# Side-chain substitutions in a minibinder for a DHHA1 domain-containing protein

The target was a DHHA1 domain-containing protein from a Marinimicrobia bacterium.

Target sequence: MGNILSNLTFECDNELAWFIIDKSTLDECDSTPEEVGGLTDFVRTIRGVEVALMILDSGHDTCRINYRSKGKYIINGIAKTLGGGGHPLAAGAVLEGSMETVLPKVLNETKQSLQEQKYQSK

Starting binder sequence: SESEIAKVMIHKLYKEISETLKKIDVKYIAAVGEDFDKMFQEIKKLDKSGLSKDDMLVYKEVHIRIKVLRGARVV

The predicted pose of the binder on its target:
Amino acid sequence: MGNILSNLTFECDNELAWFIIDKSTLDECDSTPEEVGGLTDFVRTIRGVEVALMILDSGHDTCRINYRSKGKYIINGIAKTLGGGGHPLAAGAVLEGSMETVLPKVLNETKQSLQEQKYQSK
Amino acid sequence: SESEIAKVMIHKLYKEISETLKKIDVKYIAAVGEDFDKMFQEIKKLDKSGLSKDDMLVYKEVHIRIKVLRGARVV
């Protein structure tokens, strides 16, 4: 039960806050995937955070990816690269694969995009 | 009653989490992890059996927020 940390992690000079929600977390908290939909917005409110990222194990070997931005970074391009889309400050994707496979792919794409955006804004 | 006590505690925790995050910089979030661990233990002990549907939704929201916040780490 805890092969992958579900704890909030801060990267990219603390501007990226990411976390996972797996089945064990949903079961422990007596929650459904639908009931955790607002959690990314909540994490975005943390002072110093610019992008919040939730990776949700939705079962059936699929993960849901949810992004929220405070405005410094746009994230719908990242979501599009992952096969999804949305608005510049609120976007997502659905990926096939286990959390173990999906997590590093999503994190790498996210960090790369934020670094590129930070460089270009200079 | 125990359900009234649980309702009061759940709403108190909901407010404490929200107020803590408004006042805290990400640089200090790991330092308050013990406070979130204490909140996590408190919510796990609550008797939820008499909560209304609406209070149960607040309970679930508080529970998962605390779960995510406890043990927060900077890489």

All structures and outcomes described here were computed, and none was measured experimentally.

## Round 1: I17V + K23L

I17V + K23L was predicted to be neutral, so the starting design remained the parent, the best design so far. In the binder's first helix, the smaller Val17 still met the target's Phe42, as isoleucine had. Lys23 had only grazed the target's Arg47, and leucine found no lasting partner. A new salt bridge from binder Lys48 to target Asp30 brought no net gain.

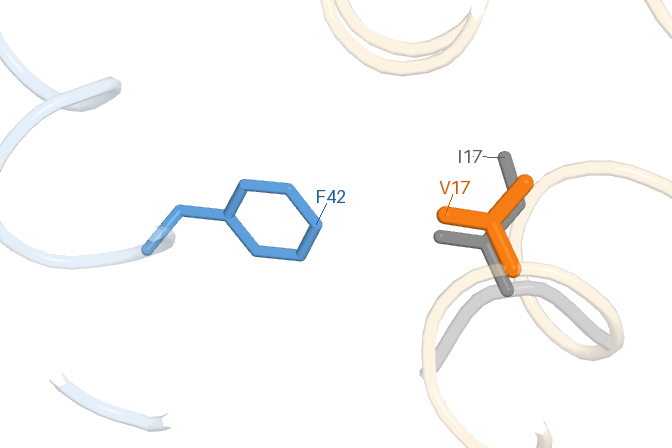
I17V beside target Phe42, with the old side chain in gray, the new one in orange and target residues in blue. Only one of the repeated predictions is pictured each time, with dashes for its possible hydrogen bonds; the discussion ignores those that don't recur across predictions.

## Round 2: S18N

S18N came out level with the parent in the prediction and was not kept. Neither serine nor asparagine at this first-helix position made steady contact with the target, which probably explains why the exchange mattered so little.

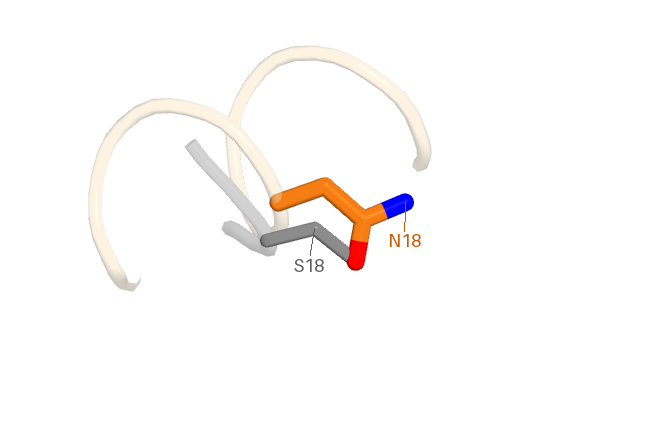
S18N, with no target residue near enough to be drawn.

## Round 3: V75Q

V75Q was predicted to be harmless but offered no advantage, and valine stayed. At the end of the binder's tail, both residues lay against the target's Thr9 and Glu11 and hydrogen-bonded to Phe10, backbone to backbone. Such pairing with a strand uses main-chain atoms, so it could plausibly accommodate either a nonpolar or a polar side chain.

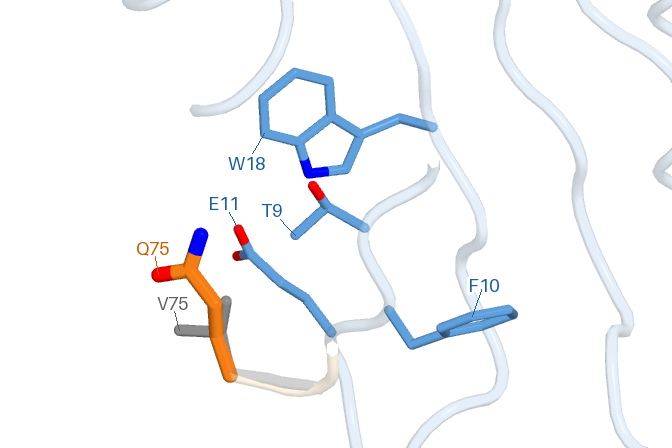
V75Q with target Thr9, Phe10, Glu11 and Trp18.

## Round 4: I24V + R65K

I24V + R65K came out far ahead in the prediction and became the parent. The substituted residues kept their contacts: Val24, in the loop after the binder's first helix, brushed the target's Arg47, and Lys65, in the third helix, rested on the target's Phe42.

The changes appeared nearby. Binder Val26 gave up its backbone hydrogen bond with Arg47, while the backbones of binder Leu21 and Lys23 formed bonds to that residue, and binder Lys22 reached target Thr45. The end of the first helix seems to have settled more favorably against the target, although neither substitution could be credited alone.

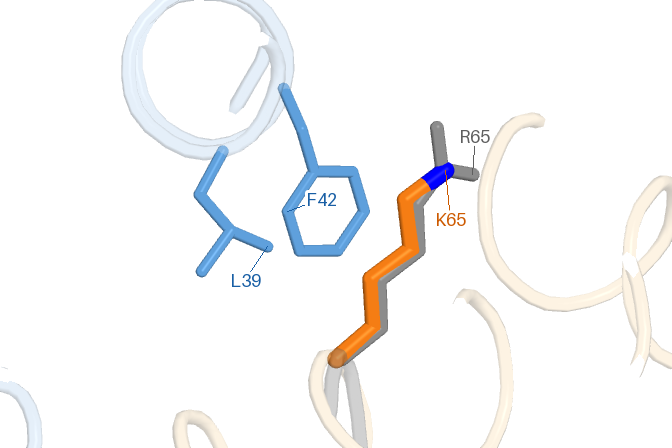
R65K with target Leu39 and Phe42.

## Round 5: I17Y + K65Y

The prediction put I17Y + K65Y far behind the parent, and the pair was dropped. Both tyrosines touched the target's Phe42, like the residues they replaced, and Tyr65 also reached the target's Leu39. Binder Leu69, however, lost its contact with Phe42. Aromatic rings often pack well together, but these may have crowded a patch already served by slimmer side chains.

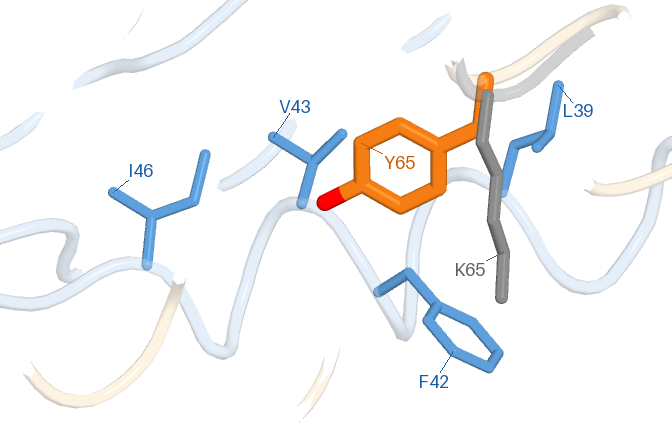
K65Y with target Leu39, Phe42, Val43 and Ile46.

## Round 6: A72I + R73H

A72I + R73H was predicted to be deleterious and was set aside. In the binder's tail, Ala72 had touched the target's Leu8, whereas the bulkier isoleucine met Phe10. His73 preserved the backbone bonds to target Leu8 and Phe10, but only leaned against Thr9, to which arginine had hydrogen-bonded. Binder Lys60 and Ile64 also lost packing against target Asp30 and Thr25, respectively, suggesting that the disturbance spread to the third helix.

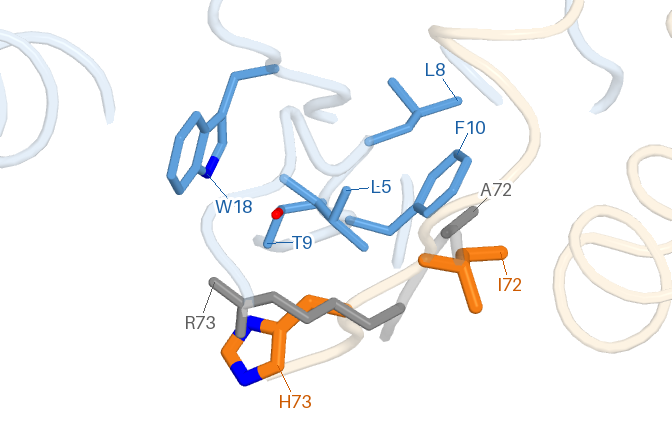
A72I + R73H with target Leu5, Leu8, Thr9, Phe10 and Trp18.

## Round 7: D25N

D25N was predicted to be very harmful, so aspartate was retained. From the loop between the binder's first two helices, Asp25 had formed a salt bridge with the target's Arg47. Asparagine, similar in size but uncharged, only skimmed that residue. The contacts that binder residues 21 to 23 had gained with target Thr45 and Arg47 disappeared too, so the negative charge may have helped hold this whole segment in place.

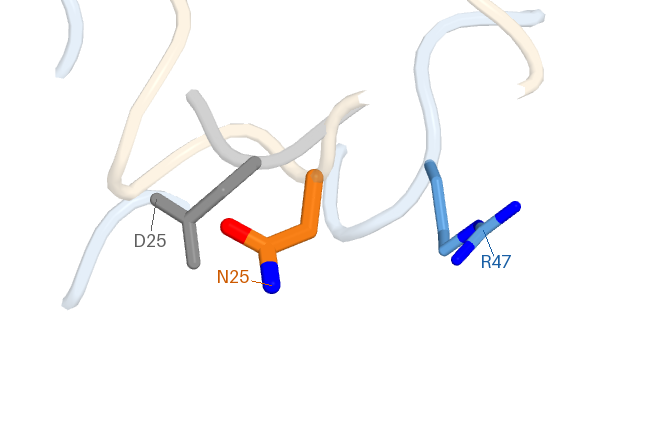
D25N beside target Arg47.

## Round 8: V24L + I64M

V24L + I64M fell far behind in the prediction and was discarded. Binder Leu24 reached the target's Ile46 and took up a backbone bond with Arg47, which valine had merely brushed. In the third helix, Met64 kept isoleucine's contacts with target Thr25, Cys29, Val36 and Leu39 and added Leu26. The Lys48 salt bridge to target Asp30 also appeared.

Meanwhile, binder Leu21 lost its bond to Arg47, and binder Lys22 and Val68 parted from target Thr45 and Leu8, respectively. The longer side chains may have won their new contacts by displacing their neighbors.

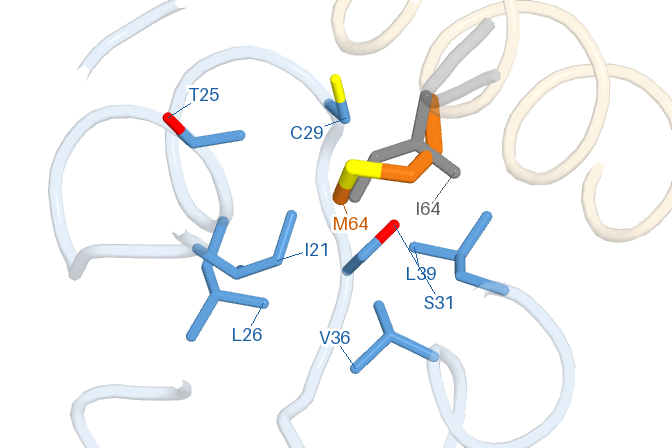
I64M with target Ile21, Thr25, Leu26, Cys29, Ser31, Val36 and Leu39.

## Round 9: D25M + K65Y

D25M + K65Y was predicted to be strongly deleterious, and the parent stood. The variant could not be placed reliably on the target, so its contacts were unknown. It removed the binder carboxylate that had paired with target Arg47 and put a ring in place of the lysine on target Phe42. Either change could have contributed.

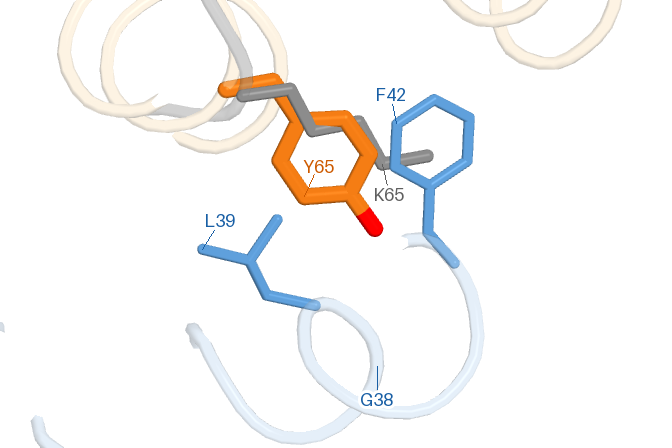
K65Y with target Gly38, Leu39 and Phe42.

## Round 10: R73K

R73K made essentially no difference in the prediction and was not adopted. Lysine kept the tail's backbone bonds with the target's Leu8 and Phe10, while the hydrogen bond to Thr9 gave way to simple packing. That bond therefore appeared dispensable, and its loss alone was unlikely to explain round 6.

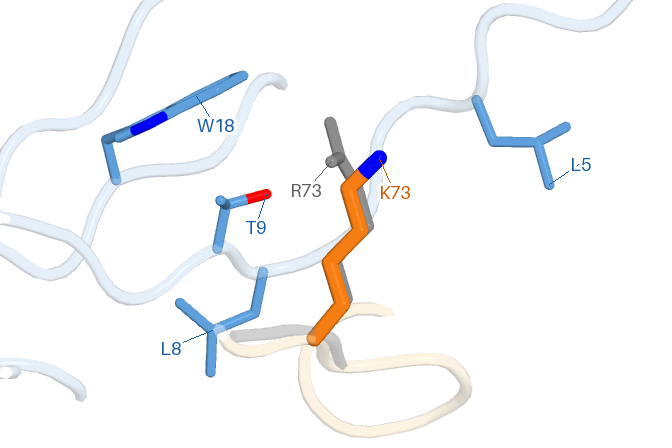
R73K with target Leu5, Leu8, Thr9 and Trp18.

## Round 11: K60R

With K60R, the design came out far behind in the prediction, and lysine stayed. At this third-helix position, both residues lay against the target's Asp30, hydrogen-bonded to its backbone and formed a salt bridge with Glu35, so local contacts did not explain the result. Elsewhere, binder residues 21 to 23 lost their hold on target Thr45 and Arg47. The larger guanidinium group may have shifted the binder as a whole.

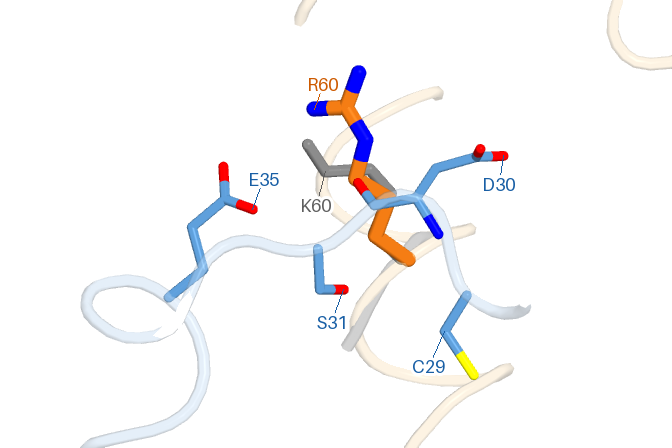
K60R with target Cys29, Asp30, Ser31 and Glu35.

## Round 12: L57I

L57I was predicted to be neutral and left the parent unchanged. Leu57, in the binder's third helix, had made only glancing contact with the target's Glu35, and isoleucine made no consistent contact. A nonpolar group at the edge of an acidic residue probably had little to lose.

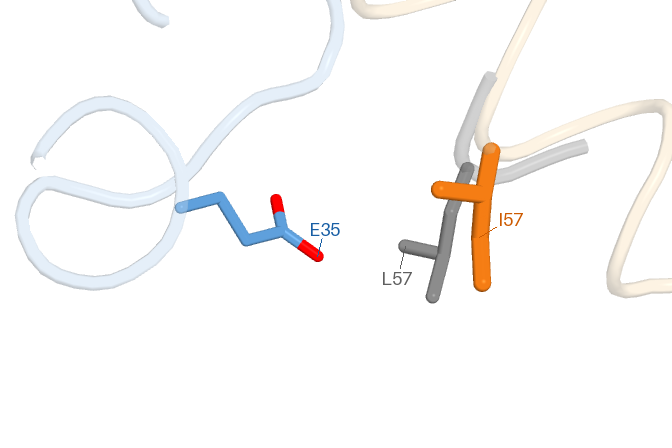
L57I beside target Glu35.

## Round 13: L21V

L21V was predicted to be beneficial and was carried forward as the new parent. Near the end of the binder's first helix, valine kept leucine's contacts with the target's Phe42 and Ile46, as well as the backbone bond with Arg47. Binder Ile29, in the second helix, switched from target Phe10 to Ile46. The shorter side chain may have let this hydrophobic cluster fit together more comfortably.

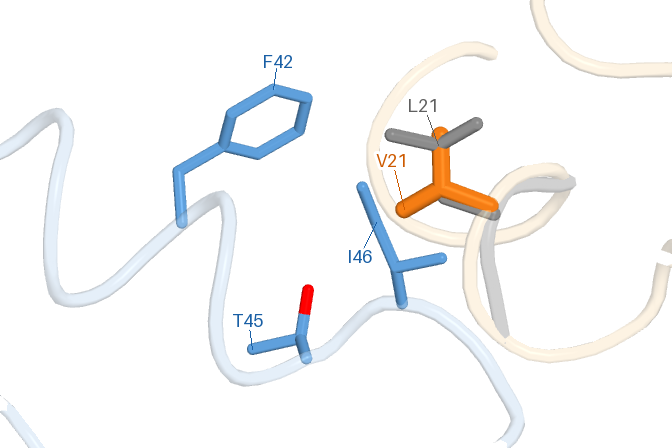
L21V with target Phe42, Thr45 and Ile46.

## Round 14: I64A + V74F

I64A + V74F was predicted to be highly deleterious and was rejected. Binder Ile64 had spanned the target's Thr25, Cys29, Val36 and Leu39, of which alanine reached only Leu39. In the tail, Phe74 made fuller contact with target Phe10 and Asn14 than valine had. Binder Val68 gained a backbone bond with target Leu8, while binder Ala72 lost touch with it. An underfilled hydrophobic site at position 64 was a likely cost, although that substitution was not tested alone.

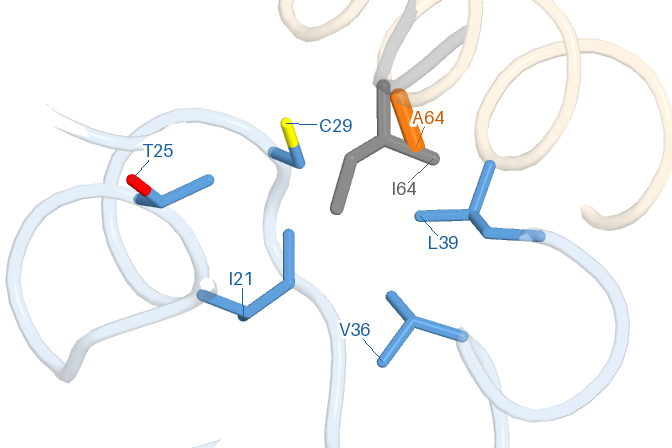
I64A with target Ile21, Thr25, Cys29, Val36 and Leu39.

## Round 15: K23Q

The prediction left K23Q about even with the parent, which was retained. Binder residue 23 hydrogen-bonded to the target's Arg47 through its own backbone, and glutamine did so just as lysine had. The side chain's positive charge seemed to matter little.

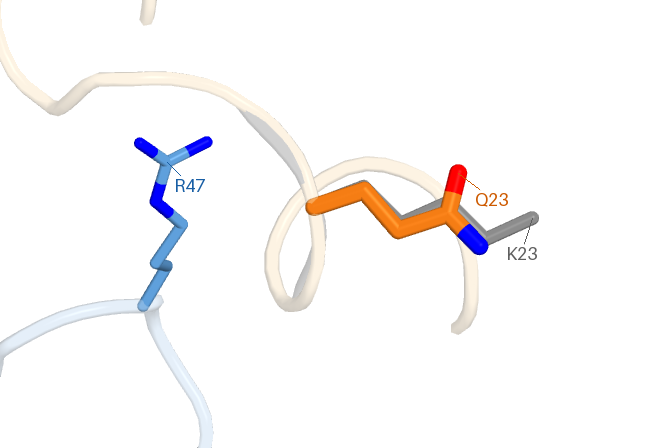
K23Q beside target Arg47.

## Round 16: L57H

L57H was predicted to be harmless, though not helpful, and leucine stayed. In this parent, binder Leu57 rested against the target's Glu35, which histidine only grazed. Together with round 12, this suggested a peripheral position with little influence on the interface.

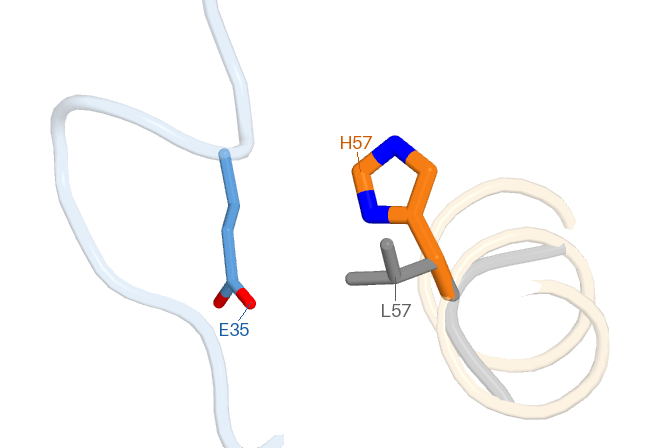
L57H beside target Glu35.

## Round 17: D25V + I29V

D25V + I29V ended far behind in the prediction and was not kept. Binder Val29 met the target's Phe10 instead of Ile46. Binder Lys22, Lys23 and Ile64 lost their links to target Thr45, Arg47 and Thr25, respectively. Asp25 had only lightly touched Arg47 in this parent, as valine now did, so a lost salt bridge could not be the explanation. Aspartate may also have supported the shape of the binder's loop, though I29V could have shared the blame.

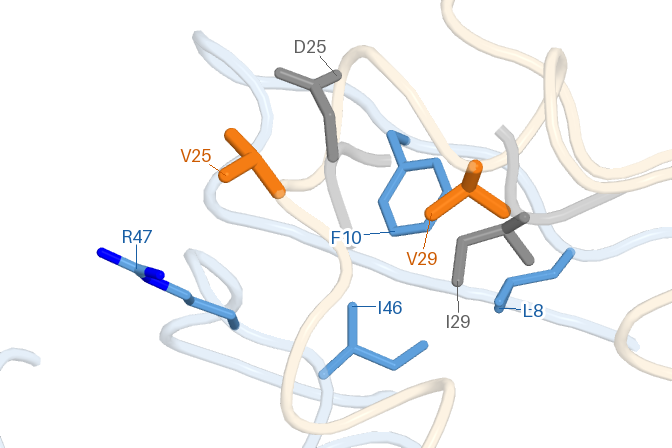
D25V + I29V with target Leu8, Phe10, Ile46 and Arg47.

## Round 18: K22L + D25L

K22L + D25L was predicted to be very harmful and was discarded. No dependable binding arrangement emerged, so new contacts could not be assigned. In the parent, binder Lys22 had lain against the target's Thr45, and Asp25 had sat at the edge of Arg47. Replacing both charged residues with leucine may have unsettled this polar stretch, consistent with the other variants lacking Asp25.

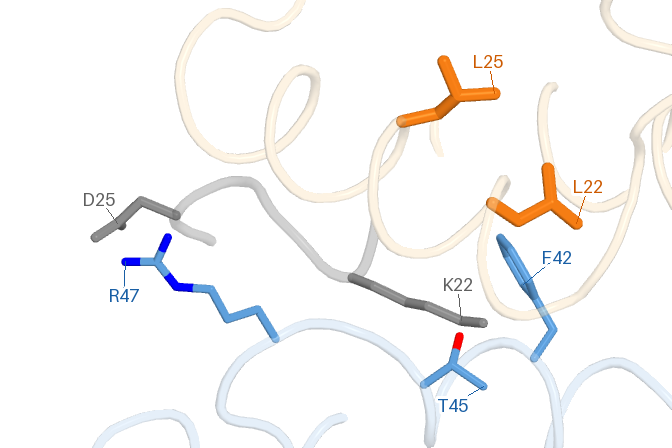
K22L + D25L laid onto the parent's pose, with target Phe42, Thr45 and Arg47.

## The final design

The best design came from round 13 and carried L21V + I24V + R65K. It came out far ahead of the starting design in the prediction, with a confidently modelled interface.

Final binder sequence: SESEIAKVMIHKLYKEISETVKKVDVKYIAAVGEDFDKMFQEIKKLDKSGLSKDDMLVYKEVHIKIKVLRGARVV

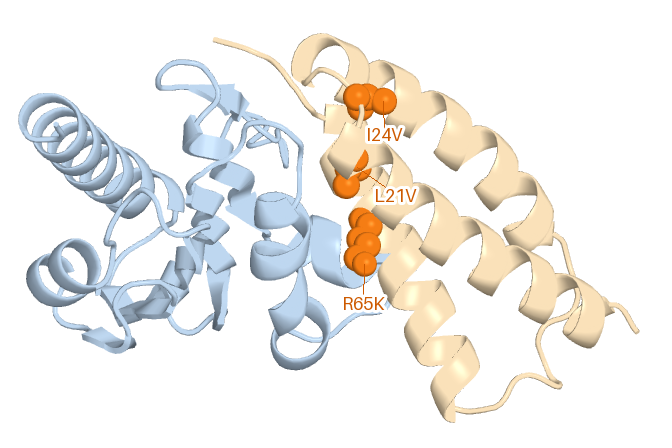
The final complex, with the target in pale blue, the binder in pale orange and the side chains that differ from the start as orange spheres.

## What the target wants from a binder

The predictions favored modestly sized side chains around the target's Phe42 and Ile46: binder Ile17, Val21, Ile29, Leu69 and Lys65. Valine outperformed leucine at position 21, and variants with tyrosine at 65 fared badly. Ile64 suited the site formed by target Thr25, Cys29, Val36 and Leu39. Variants with methionine or alanine there lost heavily, though each carried another substitution.

At the target's Arg47, the predictions favored backbone bonds from binder residues 21 and 23, accompanied by Val24 and Asp25. Every variant that replaced Asp25 fell far behind, even with asparagine alone. Facing the target's acidic residues, binder Lys60 paired with Glu35 and was much preferred to arginine, while Lys67 paired with Glu28 but was never varied.

The binder's tail paired with target Leu8 and Phe10 through its backbone, tolerating lysine at 73 and glutamine at 75. Positions 18, 23 and 57 also accepted the substitutions tried. Overall, the predictions favored keeping Asp25, Lys60 and Ile64, and avoiding added bulk that gained local contacts while the first helix lost its hold on Thr45 and Arg47.